The target was a bacterial YgjP-like metallopeptidase domain-containing protein.

Target sequence: MSATGETESPARDCVHWGRTTIHYEISFRARKTLAISVHPDLRVSVTAPLDSDPEVIRARVRKHGAWIREQWRELELYLPKQPPRRFVNGETHRYLGRQYRLRAIQGEVNSVKCLRGYFQITSREEPTPALARRRLEAWLRDRAEAVFHQRLEVCQTRAEREGIPRPILKIKRMRKRWGSCAADGTITLNLELIQAPKECIDYVIMHELCHLEEAHHGPRFWALLEKLMPDYDQRRALLNRVIAQ

Starting minibinder sequence: MAIYLGQPDDTPERKALVKNFKKEIKKFKIDEDPDDTPEKRKQQQKDFKAYLKNYVKQMDKLLQ

Folding the sequences together gives this model.
């Protein structure tokens, strides 16, 4: 532990562990043993005995590399990446790459309309956030069924030329990925993908279609994907930007 | 990709849940004490996974 007690920045260091570089902060304390923590934001911190040798610390962090990776994996698996939605009037929701403001009103006919700049949710009942959530989520699920099947047809037309078979399409909410491909020829798309521009939806679809022929992300997979969709990298980057905001 | 850990205009309940989570997660660390065992590490990982699953359930309830 530094005896100064001042606002001195923590020491920082890193180690290589396999293909991974582990960055960490070091705090020195009056103690006999080393401690390693992985924080919810994935930062790694080390609490070390006073006057610890940096090389000894690196060796001990490297020793625990597998544990650090497991902590990162579990945190990323369970924790959300986006703020939770409240479903109140004025709240922004994304649909096909554009932002719309929620407008829940009471009226004679139950309807959900995507008007210029608004999701207008008309209900016979008095609007509440719970009602708006149910109505909007049902509408988006219906739209995902229509849109994802339409985009699959567009992508499949190109994929057939490379011998890729027609998949069965499923749509469900997924926590960790935008899509998956099962050995039985089923492609599953994440319902949340309805927020993205159609060109990003196409990227995810084409990526999963390529898995029908190439199960692994090896050179053959990337060559096939690039042949079918030469700008896939730009679409992937766009997808990450749109959804993260 | 950044993991969501709350925002300034969250409700008091959400803020409290996130604050407690940040405090409690510190219990799941490597501490190289003489009584550290592989069995203790295995149990700690089970507890960690269970704790994360429960935290998500609690957060989901607050978002309803």
């Amino acid at each position: 532990m530094s005896a100064t007690g001042e606002t001195e920045s923590p020491a920082r260091d890193c180690v290589h562990w396999g293909r991974t570089t582990i960055h960490y902060e070091i705090s020195f304390r009056a103690r006999k043993t080393l401690a390693i923590s992985v924080h919810p934001d994935l930062r790694v911190s080390v609490t070390a005995p006073l006057d610890s040798d940096p090389e000894v610390i690196r060796a001990r962090v490297r020793k625990h590399g597998a544990w650090i990776r497991e902590q990162w994996r579990e945190l990323e698996l369970y924790l959300p990446k986006q703020p939770p939605r409240r479903f109140v009037n004025g709240e922004t929701h994304r649909y096909l790459g554009r932002q719309y403001r929620l407008r829940a009103i009471q009226g004679e006919v139950n309807s959900v309309k995507c008007l210029r700049g608004y999701f207008q949710i008309t209900s016979r009942e008095e609007p509440t956030p719970a009602l708006a959530r149910r109505r909007l989520e049902a509408w988006l699920r219906d739209r995902a069924e229509a849109v994802f099947h339409q985009r699959l047809e567009v992508c499949q037309t190109r994929a057939e030329r490379e011998g890729i078979p027609r998949p069965i399409l499923k749509i469900k909410r997924m926590r960790k990925r935008w899509g998956s491909c099962a050995a039985d020829g089923t492609i599953t798309l994440n319902l949340e993908l309805i927020q993205a521009p159609k060109e990003c939806i196409d990227y995810v679809i084409m990526h999963e279609l390529c898995h029908l022929e190439e199960a692994h992300h090896g050179p053959r997979f990337w060559a096939l994907l690039e042949k079918l969709m030469p700008d896939y990298d730009q679409r992937r980057a766009l997808l990450n930007r749109v959804i993260a905001q | 990709m950044a993991i969501y850990l709350g925002q300034p205009d969250d409700t008091p309940e959400r803020k409290a849940l996130v604050k407690n989570f940040k405090k409690e997660i510190k219990k799941f660390k490597i501490d190289e004490d003489p009584d550290d065992t592989p069995e203790k590490r295995k149990q700690q990982q089970k507890d960690f996974k269970a704790y994360l699953k429960n935290y998500v359930k609690q957060m989901d309830k607050l978002l309803q």

All structures and binding outcomes described here came from computation, and experiments might show otherwise.

## Mutant 1

Three changes were made to the starting binder: isoleucine 3 to methionine, aspartate 31 to glutamine and lysine 53 to tryptophan. Predicted affinity fell sharply, and no reliable complex emerged. In the parent, Ile3 had nestled among the target's Leu42, Leu75, Glu76, Leu79 and Lys81, Asp31 had formed a salt bridge with target Arg31, and Lys53 had rested against target Tyr78. Neutral glutamine could not preserve that salt bridge, but any of the changes might have been responsible.

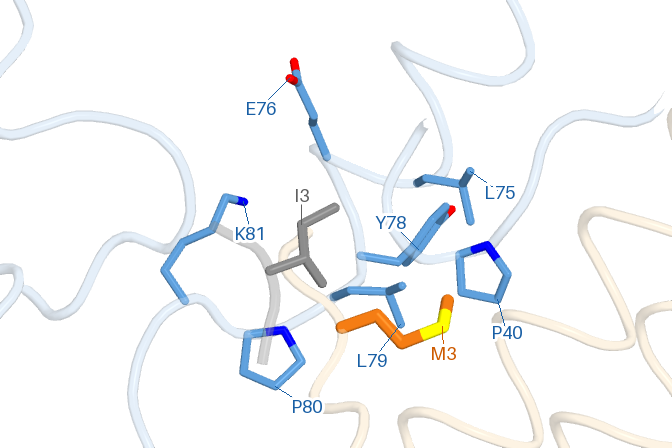
Isoleucine 3 to methionine, overlaid on the parent's pose near target Leu75, Leu79 and Lys81, with the old side chain gray, the new one orange and target residues blue. Throughout, dashed lines are the polar contacts of just the one model drawn; the description keeps to bonds found in a majority of the models.

## Mutant 2

Changing glutamine 45 to arginine, in the binder's second helix, made computed binding go down steeply. Gln45 had hydrogen-bonded to the target's Trp67 and Gln71, whereas the mutant could not be placed with confidence. Arginine is longer and its side chain cannot accept hydrogen bonds, so it probably fitted this polar site poorly.

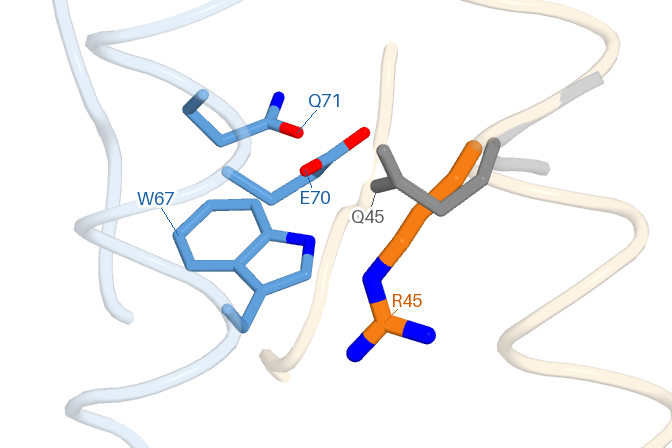
Glutamine 45 to arginine, overlaid on the parent's pose beside target Trp67, Glu70 and Gln71.

## Mutant 3

With isoleucine 3 to phenylalanine and tyrosine 55 to phenylalanine, the binder outperformed the parent in silico and replaced it. Phe3 kept most of the isoleucine's neighbors, trading target Leu75 for Pro40. Phe55 lay against target Leu79, as the tyrosine had. A larger nonpolar side chain at 3 and the removal of a hydroxyl at 55 could each have suited this largely hydrophobic surface, and their contributions were not separated.

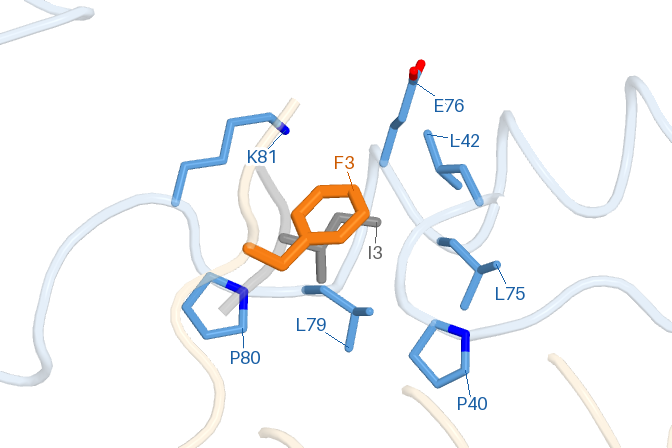
Isoleucine 3 to phenylalanine, among target Pro40, Leu42, Glu76, Leu79 and Lys81.

## Mutant 4

This mutant combined isoleucine 25 to lysine, glutamate 32 to aspartate and leucine 52 to arginine. It scored far below the parent, with no dependable binding geometry. Ile25 had covered target Pro40, and Leu52 had contacted target Glu74, Leu75 and Tyr78, so charges were introduced at hydrophobic contacts. The shorter aspartate may also have struggled to reproduce Glu32's salt bridge to target Arg60 and hydrogen bond to His64.

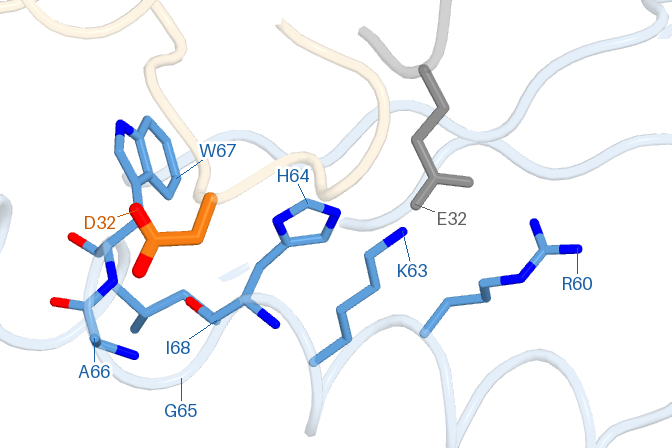
Glutamate 32 to aspartate, overlaid on the parent's pose near target Arg60 and His64.

## Mutant 5

Predicted affinity dropped heavily after lysine 29 was changed to serine and aspartate 31 to tyrosine. In the binder's central loop, Lys29 had leaned on target Ser37, while Asp31 had bonded to the target's Arg31 and Thr33. The mutant's placement was uncertain. As in mutant 1, losing the negative charge at 31 was a plausible cause, though it was not tested alone.

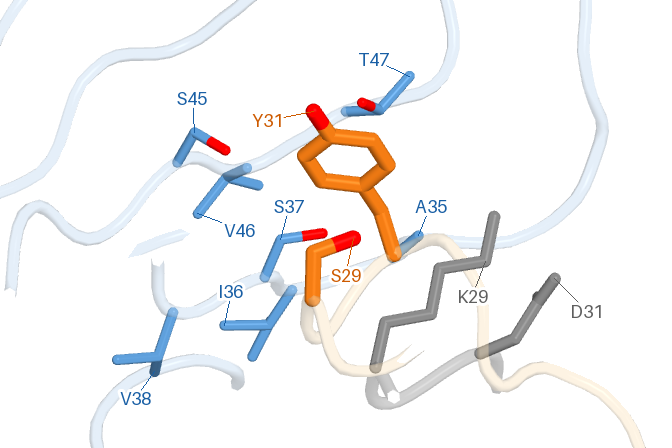
Aspartate 31 to tyrosine and lysine 29 to serine, overlaid on the parent's pose near target Ala35, Ile36 and Ser37.

## Mutant 6

The single change of phenylalanine 48 to tyrosine gave a binder predicted to bind much more weakly. Phe48 had sat against Gln71, Glu74 and Leu75 on a target helix. Tyr48 gained a hydrogen bond to the backbone of Gln71 but lost Leu75. The binder also shifted, and its Phe3 left target Leu42, Glu76 and Leu79. Accommodating the hydroxyl apparently cost more in packing than the new bond repaid.

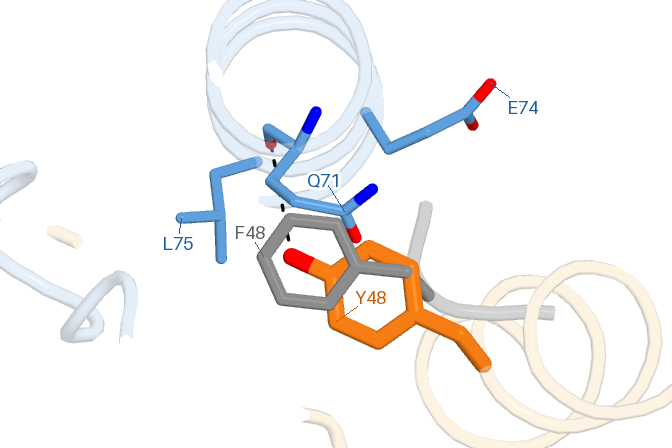
Phenylalanine 48 to tyrosine, against target Gln71, Glu74 and Leu75.

## Mutant 7

Aspartate 33 to alanine, leucine 52 to phenylalanine and aspartate 60 to glutamate were introduced together. The mutant underperformed badly in silico and yielded no trustworthy complex. Binder Asp33 had only grazed target Thr33, and binder Asp60 had bonded to target Arg133 through its backbone. Leu52 was the most closely packed of the three, so crowding by a rigid ring near target Leu75 and Tyr78 was one possible explanation.

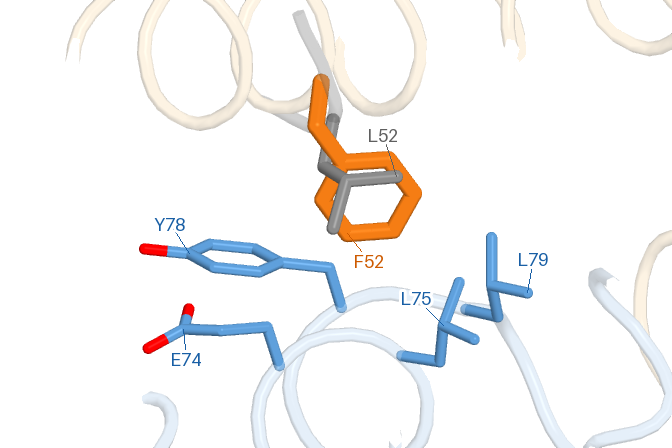
Leucine 52 to phenylalanine, overlaid on the parent's pose near target Glu74, Leu75, Tyr78 and Leu79.

## Mutant 8

When arginine 14 was changed to alanine in the binder's first helix, computed binding went down markedly. Arg14 had merely brushed target Pro84, and alanine made no lasting contact. Yet the binder moved, drawing Phe3 away from target Leu42, Glu76 and Leu79. So faint a contact did not explain the result; the arginine may have supported the binder's own structure.

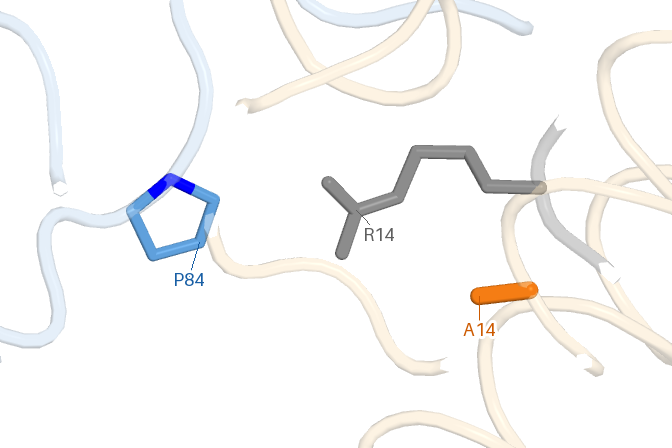
Arginine 14 to alanine, near target Pro84.

## Mutant 9

Changing arginine 41 to lysine, in the second helix, put the mutant far below the parent in predicted affinity. Arg41 had made only marginal contact with target His64, and the mutant had no well-defined placement. The contacts left this unexplained, although the result suggested that positive charge alone could not replace arginine's shape or hydrogen bonding.

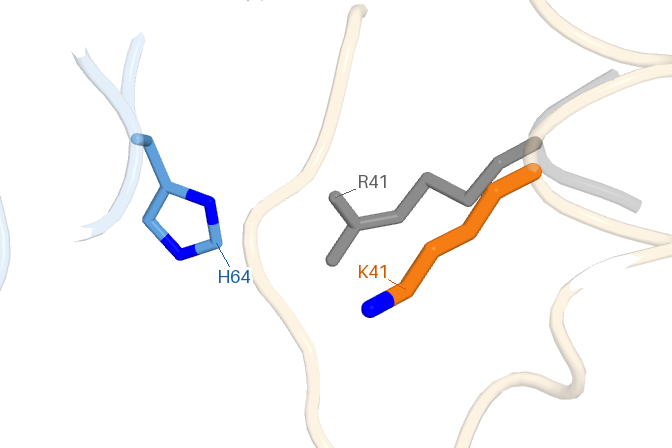
Arginine 41 to lysine, overlaid on the parent's pose beside target His64.

## Mutant 10

A binder carrying isoleucine 30 to tryptophan and leucine 63 to tyrosine was predicted to bind far more weakly, in no clear orientation. Ile30 had paired its backbone with target strand residue Ile36 while its side chain met target His64 and Trp67. Binder Leu63 had touched target Arg85. Tryptophan may have been too bulky to allow the backbone pairing, though the tyrosine could also have contributed.

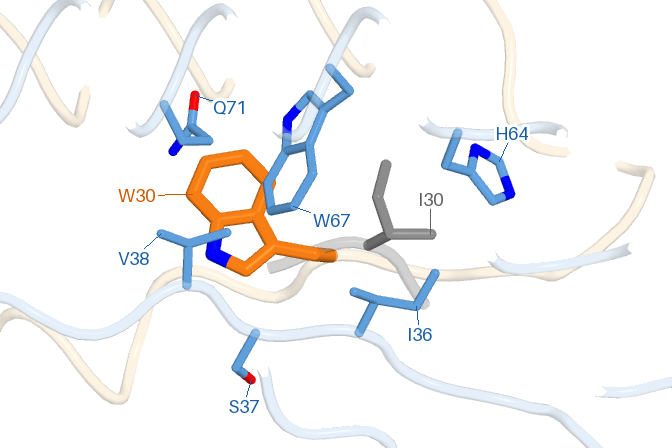
Isoleucine 30 to tryptophan, overlaid on the parent's pose near target Ile36, His64 and Trp67.

## Mutant 11

Glutamine 45 to valine, together with glutamine 64 to serine, lowered predicted affinity greatly. Val45 retained contact with target Glu70 but could not make the hydrogen bond to Gln71. At the binder's C-terminus, Ser64 lost a slight contact with target Ala130. Taken with mutant 2, this suggested that glutamine's length and amide group both mattered at position 45.

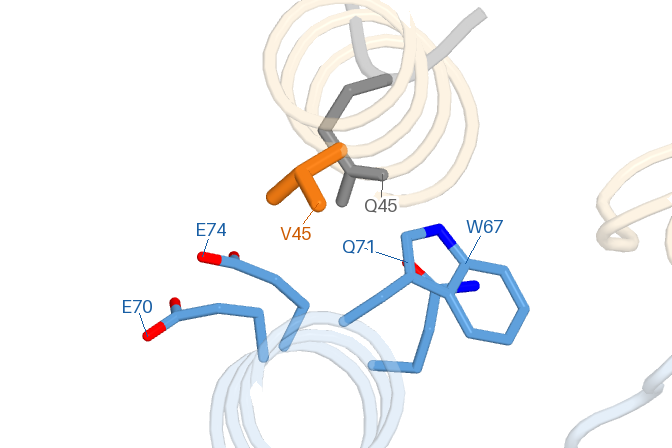
Glutamine 45 to valine, facing target Trp67, Glu70, Gln71 and Glu74.

## Mutant 12

The pairing of glutamate 32 to leucine with glutamine 45 to threonine scored well below the parent, and the modelled complex was unreliable. Leucine could supply neither Glu32's salt bridge to target Arg60 nor its hydrogen bond to His64. Threonine was probably too short to reach target Gln71 as Gln45 had. Either loss might have sufficed.

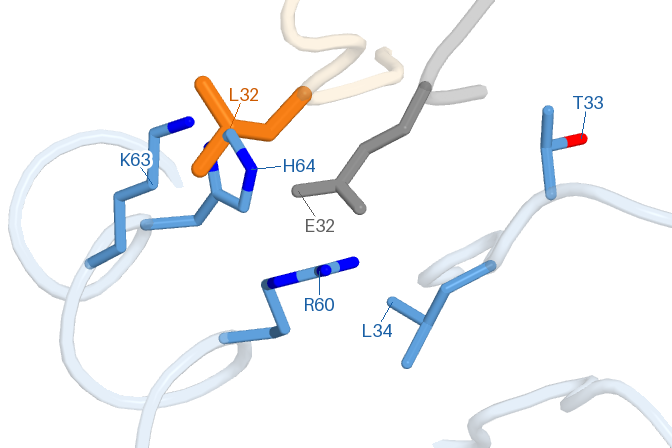
Glutamate 32 to leucine, overlaid on the parent's pose near target Thr33, Leu34, Arg60 and His64.

## Mutant 13

After lysine 49 to arginine and glutamine 64 to glutamate, computed binding was essentially unchanged, and the parent was retained. Lys49 had rested on target Glu74; Arg49 added salt bridges to Glu70 and Glu74 and touched Tyr78. Binder Glu64 gave up the light contact with target Ala130. Exposed salt bridges often contribute little because water competes for the charges, although the changes might instead have offset each other.

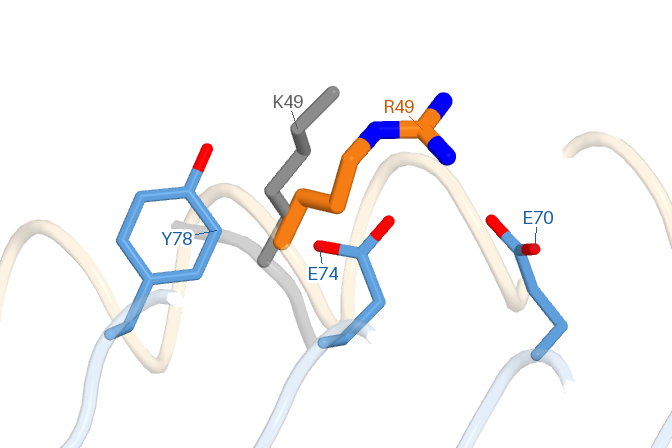
Lysine 49 to arginine, beside target Glu70, Glu74 and Tyr78.

## Mutant 14

Predicted affinity rose when valine 56 was changed to serine in the second helix, and this mutant became the parent. Ser56 preserved the valine's contact with target Tyr78 and added a hydrogen bond to target Arg175. Binder Met1 also regained a contact with target Lys81. A small hydroxyl-bearing side chain seemed well matched to a position between an aromatic ring and a charged group.

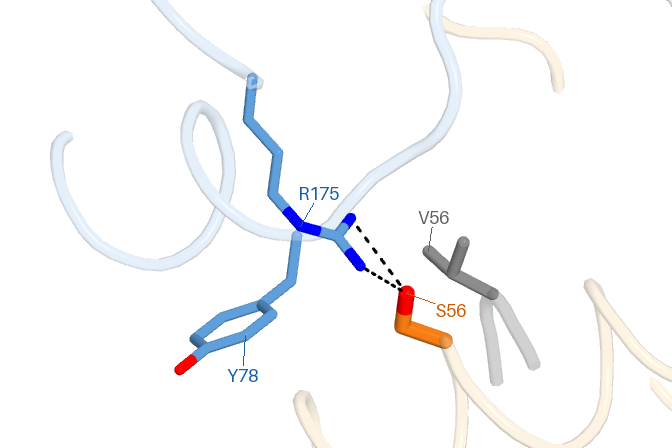
Valine 56 to serine, with target Tyr78 and Arg175.

## Mutant 15

Aspartate 9 to asparagine, aspartate 33 to glycine and methionine 59 to phenylalanine together gave a binder predicted to bind more tightly, and all three were carried forward. Met59 had scarcely reached target Pro80, whereas Phe59 lay against both Pro80 and Pro84. Asn9 lost the salt bridge to target Arg86, Gly33 skimmed target Thr33, and binder Asp60 formed a salt bridge with target Arg175. Aromatic rings pack well on prolines, making Phe59 a plausible but unproven source of the gain.

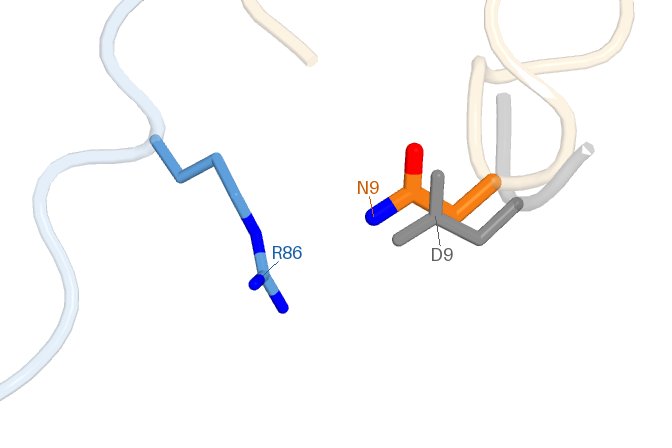
Aspartate 9 to asparagine, near target Arg86.

## Mutant 16

This mutant carried leucine 5 to arginine, glutamine 44 to lysine and leucine 63 to isoleucine. Computed binding went down substantially. Binder Leu5 had covered target Leu79 and Pro80, Leu63 had fitted against target Phe87, Ala130 and Arg133, and Gln44 had lightly touched target Trp67. None of the replacements held a stable contact, and the binder shifted. Lost hydrophobic packing near both ends of the chain was a likely cause.

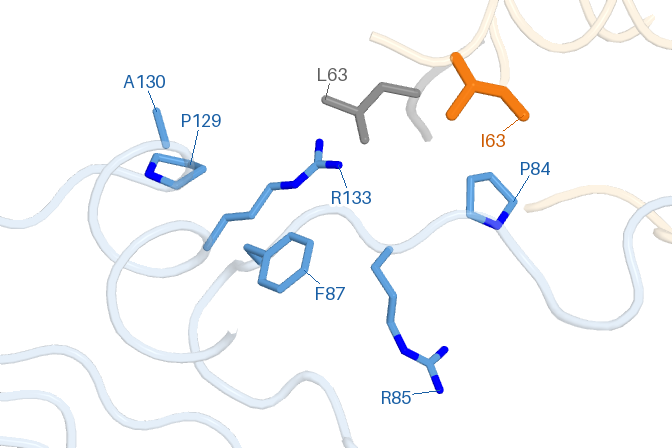
Leucine 63 to isoleucine, near target Phe87, Ala130 and Arg133.

## Mutant 17

With asparagine 9 to leucine and phenylalanine 28 to arginine, the binder underperformed the parent in silico by a wide margin. Leu9 lost a faint contact with target Arg86. Phe28 had been at the fringe of target Trp67 and Gln71, and Arg28 hydrogen-bonded to Gln71. However, the binder moved and Phe3 lost target Leu42 and Glu76. As in mutant 6, a new hydrogen bond apparently failed to compensate for disturbed packing.

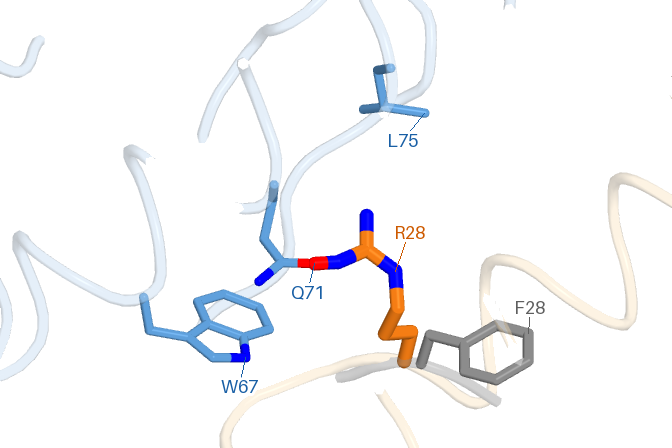
Phenylalanine 28 to arginine, with the parent overlaid on the mutant's pose near target Trp67, Gln71 and Leu75.

## Mutant 18

The changes were isoleucine 30 to aspartate, glutamine 45 to threonine and phenylalanine 48 to leucine. Predicted affinity fell drastically, and no convincing complex was found. Aspartate put a charge where Ile30 had packed against target Ile36, His64 and Trp67. Threonine removed the amide that had bonded to Trp67 and Gln71, and leucine offered less surface to target Gln71, Glu74 and Leu75. Each could have contributed.

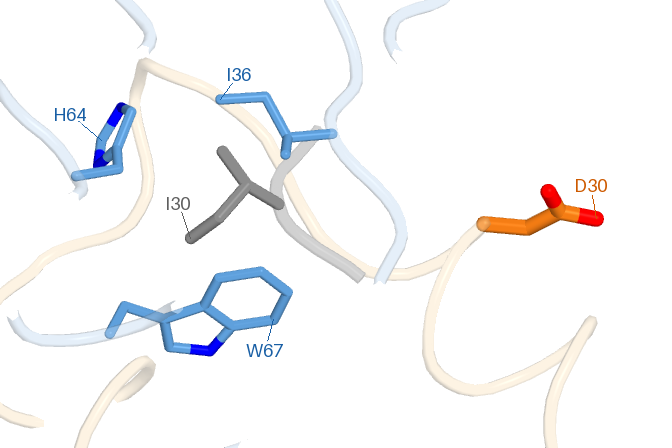
Isoleucine 30 to aspartate, overlaid on the parent's pose near target Ile36, His64 and Trp67.

## What the predictions favored

The best design was mutant 15, which was predicted to bind far more tightly than the starting binder and had a confidently modelled interface. It carried Phe3, Asn9, Gly33, Phe55, Ser56 and Phe59.

Final sequence: MAFYLGQPNDTPERKALVKNFKKEIKKFKIDEGPDDTPEKRKQQQKDFKAYLKNFSKQFDKLLQ

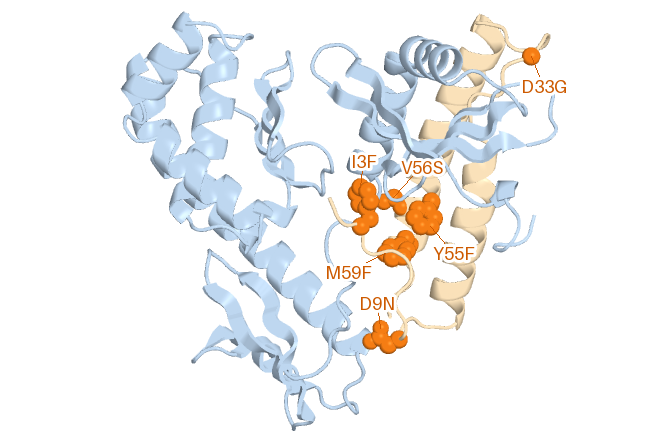
The final complex, with the target pale blue, the binder pale orange and side chains that differ from the start as orange spheres.

The predictions favored nonpolar side chains over the target's Pro40, Leu42, Leu75 and Tyr78 to Pro84, supplied by binder Phe3, Leu5, Ile25, Phe48, Leu52, Phe55 and Phe59, with Leu63 reaching target Phe87. In the central loop, they favored keeping Ile30 paired with target Ile36, and acidic Asp31 and Glu32 facing target Arg31 and Arg60. Binder position 45 was best served by glutamine, bonding to target Trp67 and Gln71, and position 56 by serine, bonding to target Arg175.

Single changes argued against adding a hydroxyl at 48, placing arginine at 45, or replacing Arg14 with alanine or Arg41 with lysine, however slight those arginines' contacts first appeared. Combined changes suggested, less firmly, avoiding charges at hydrophobic contacts, extra bulk at 30 and 52, and loss of the acids at 31 and 32. A new polar bond was favored only where the surrounding packing survived.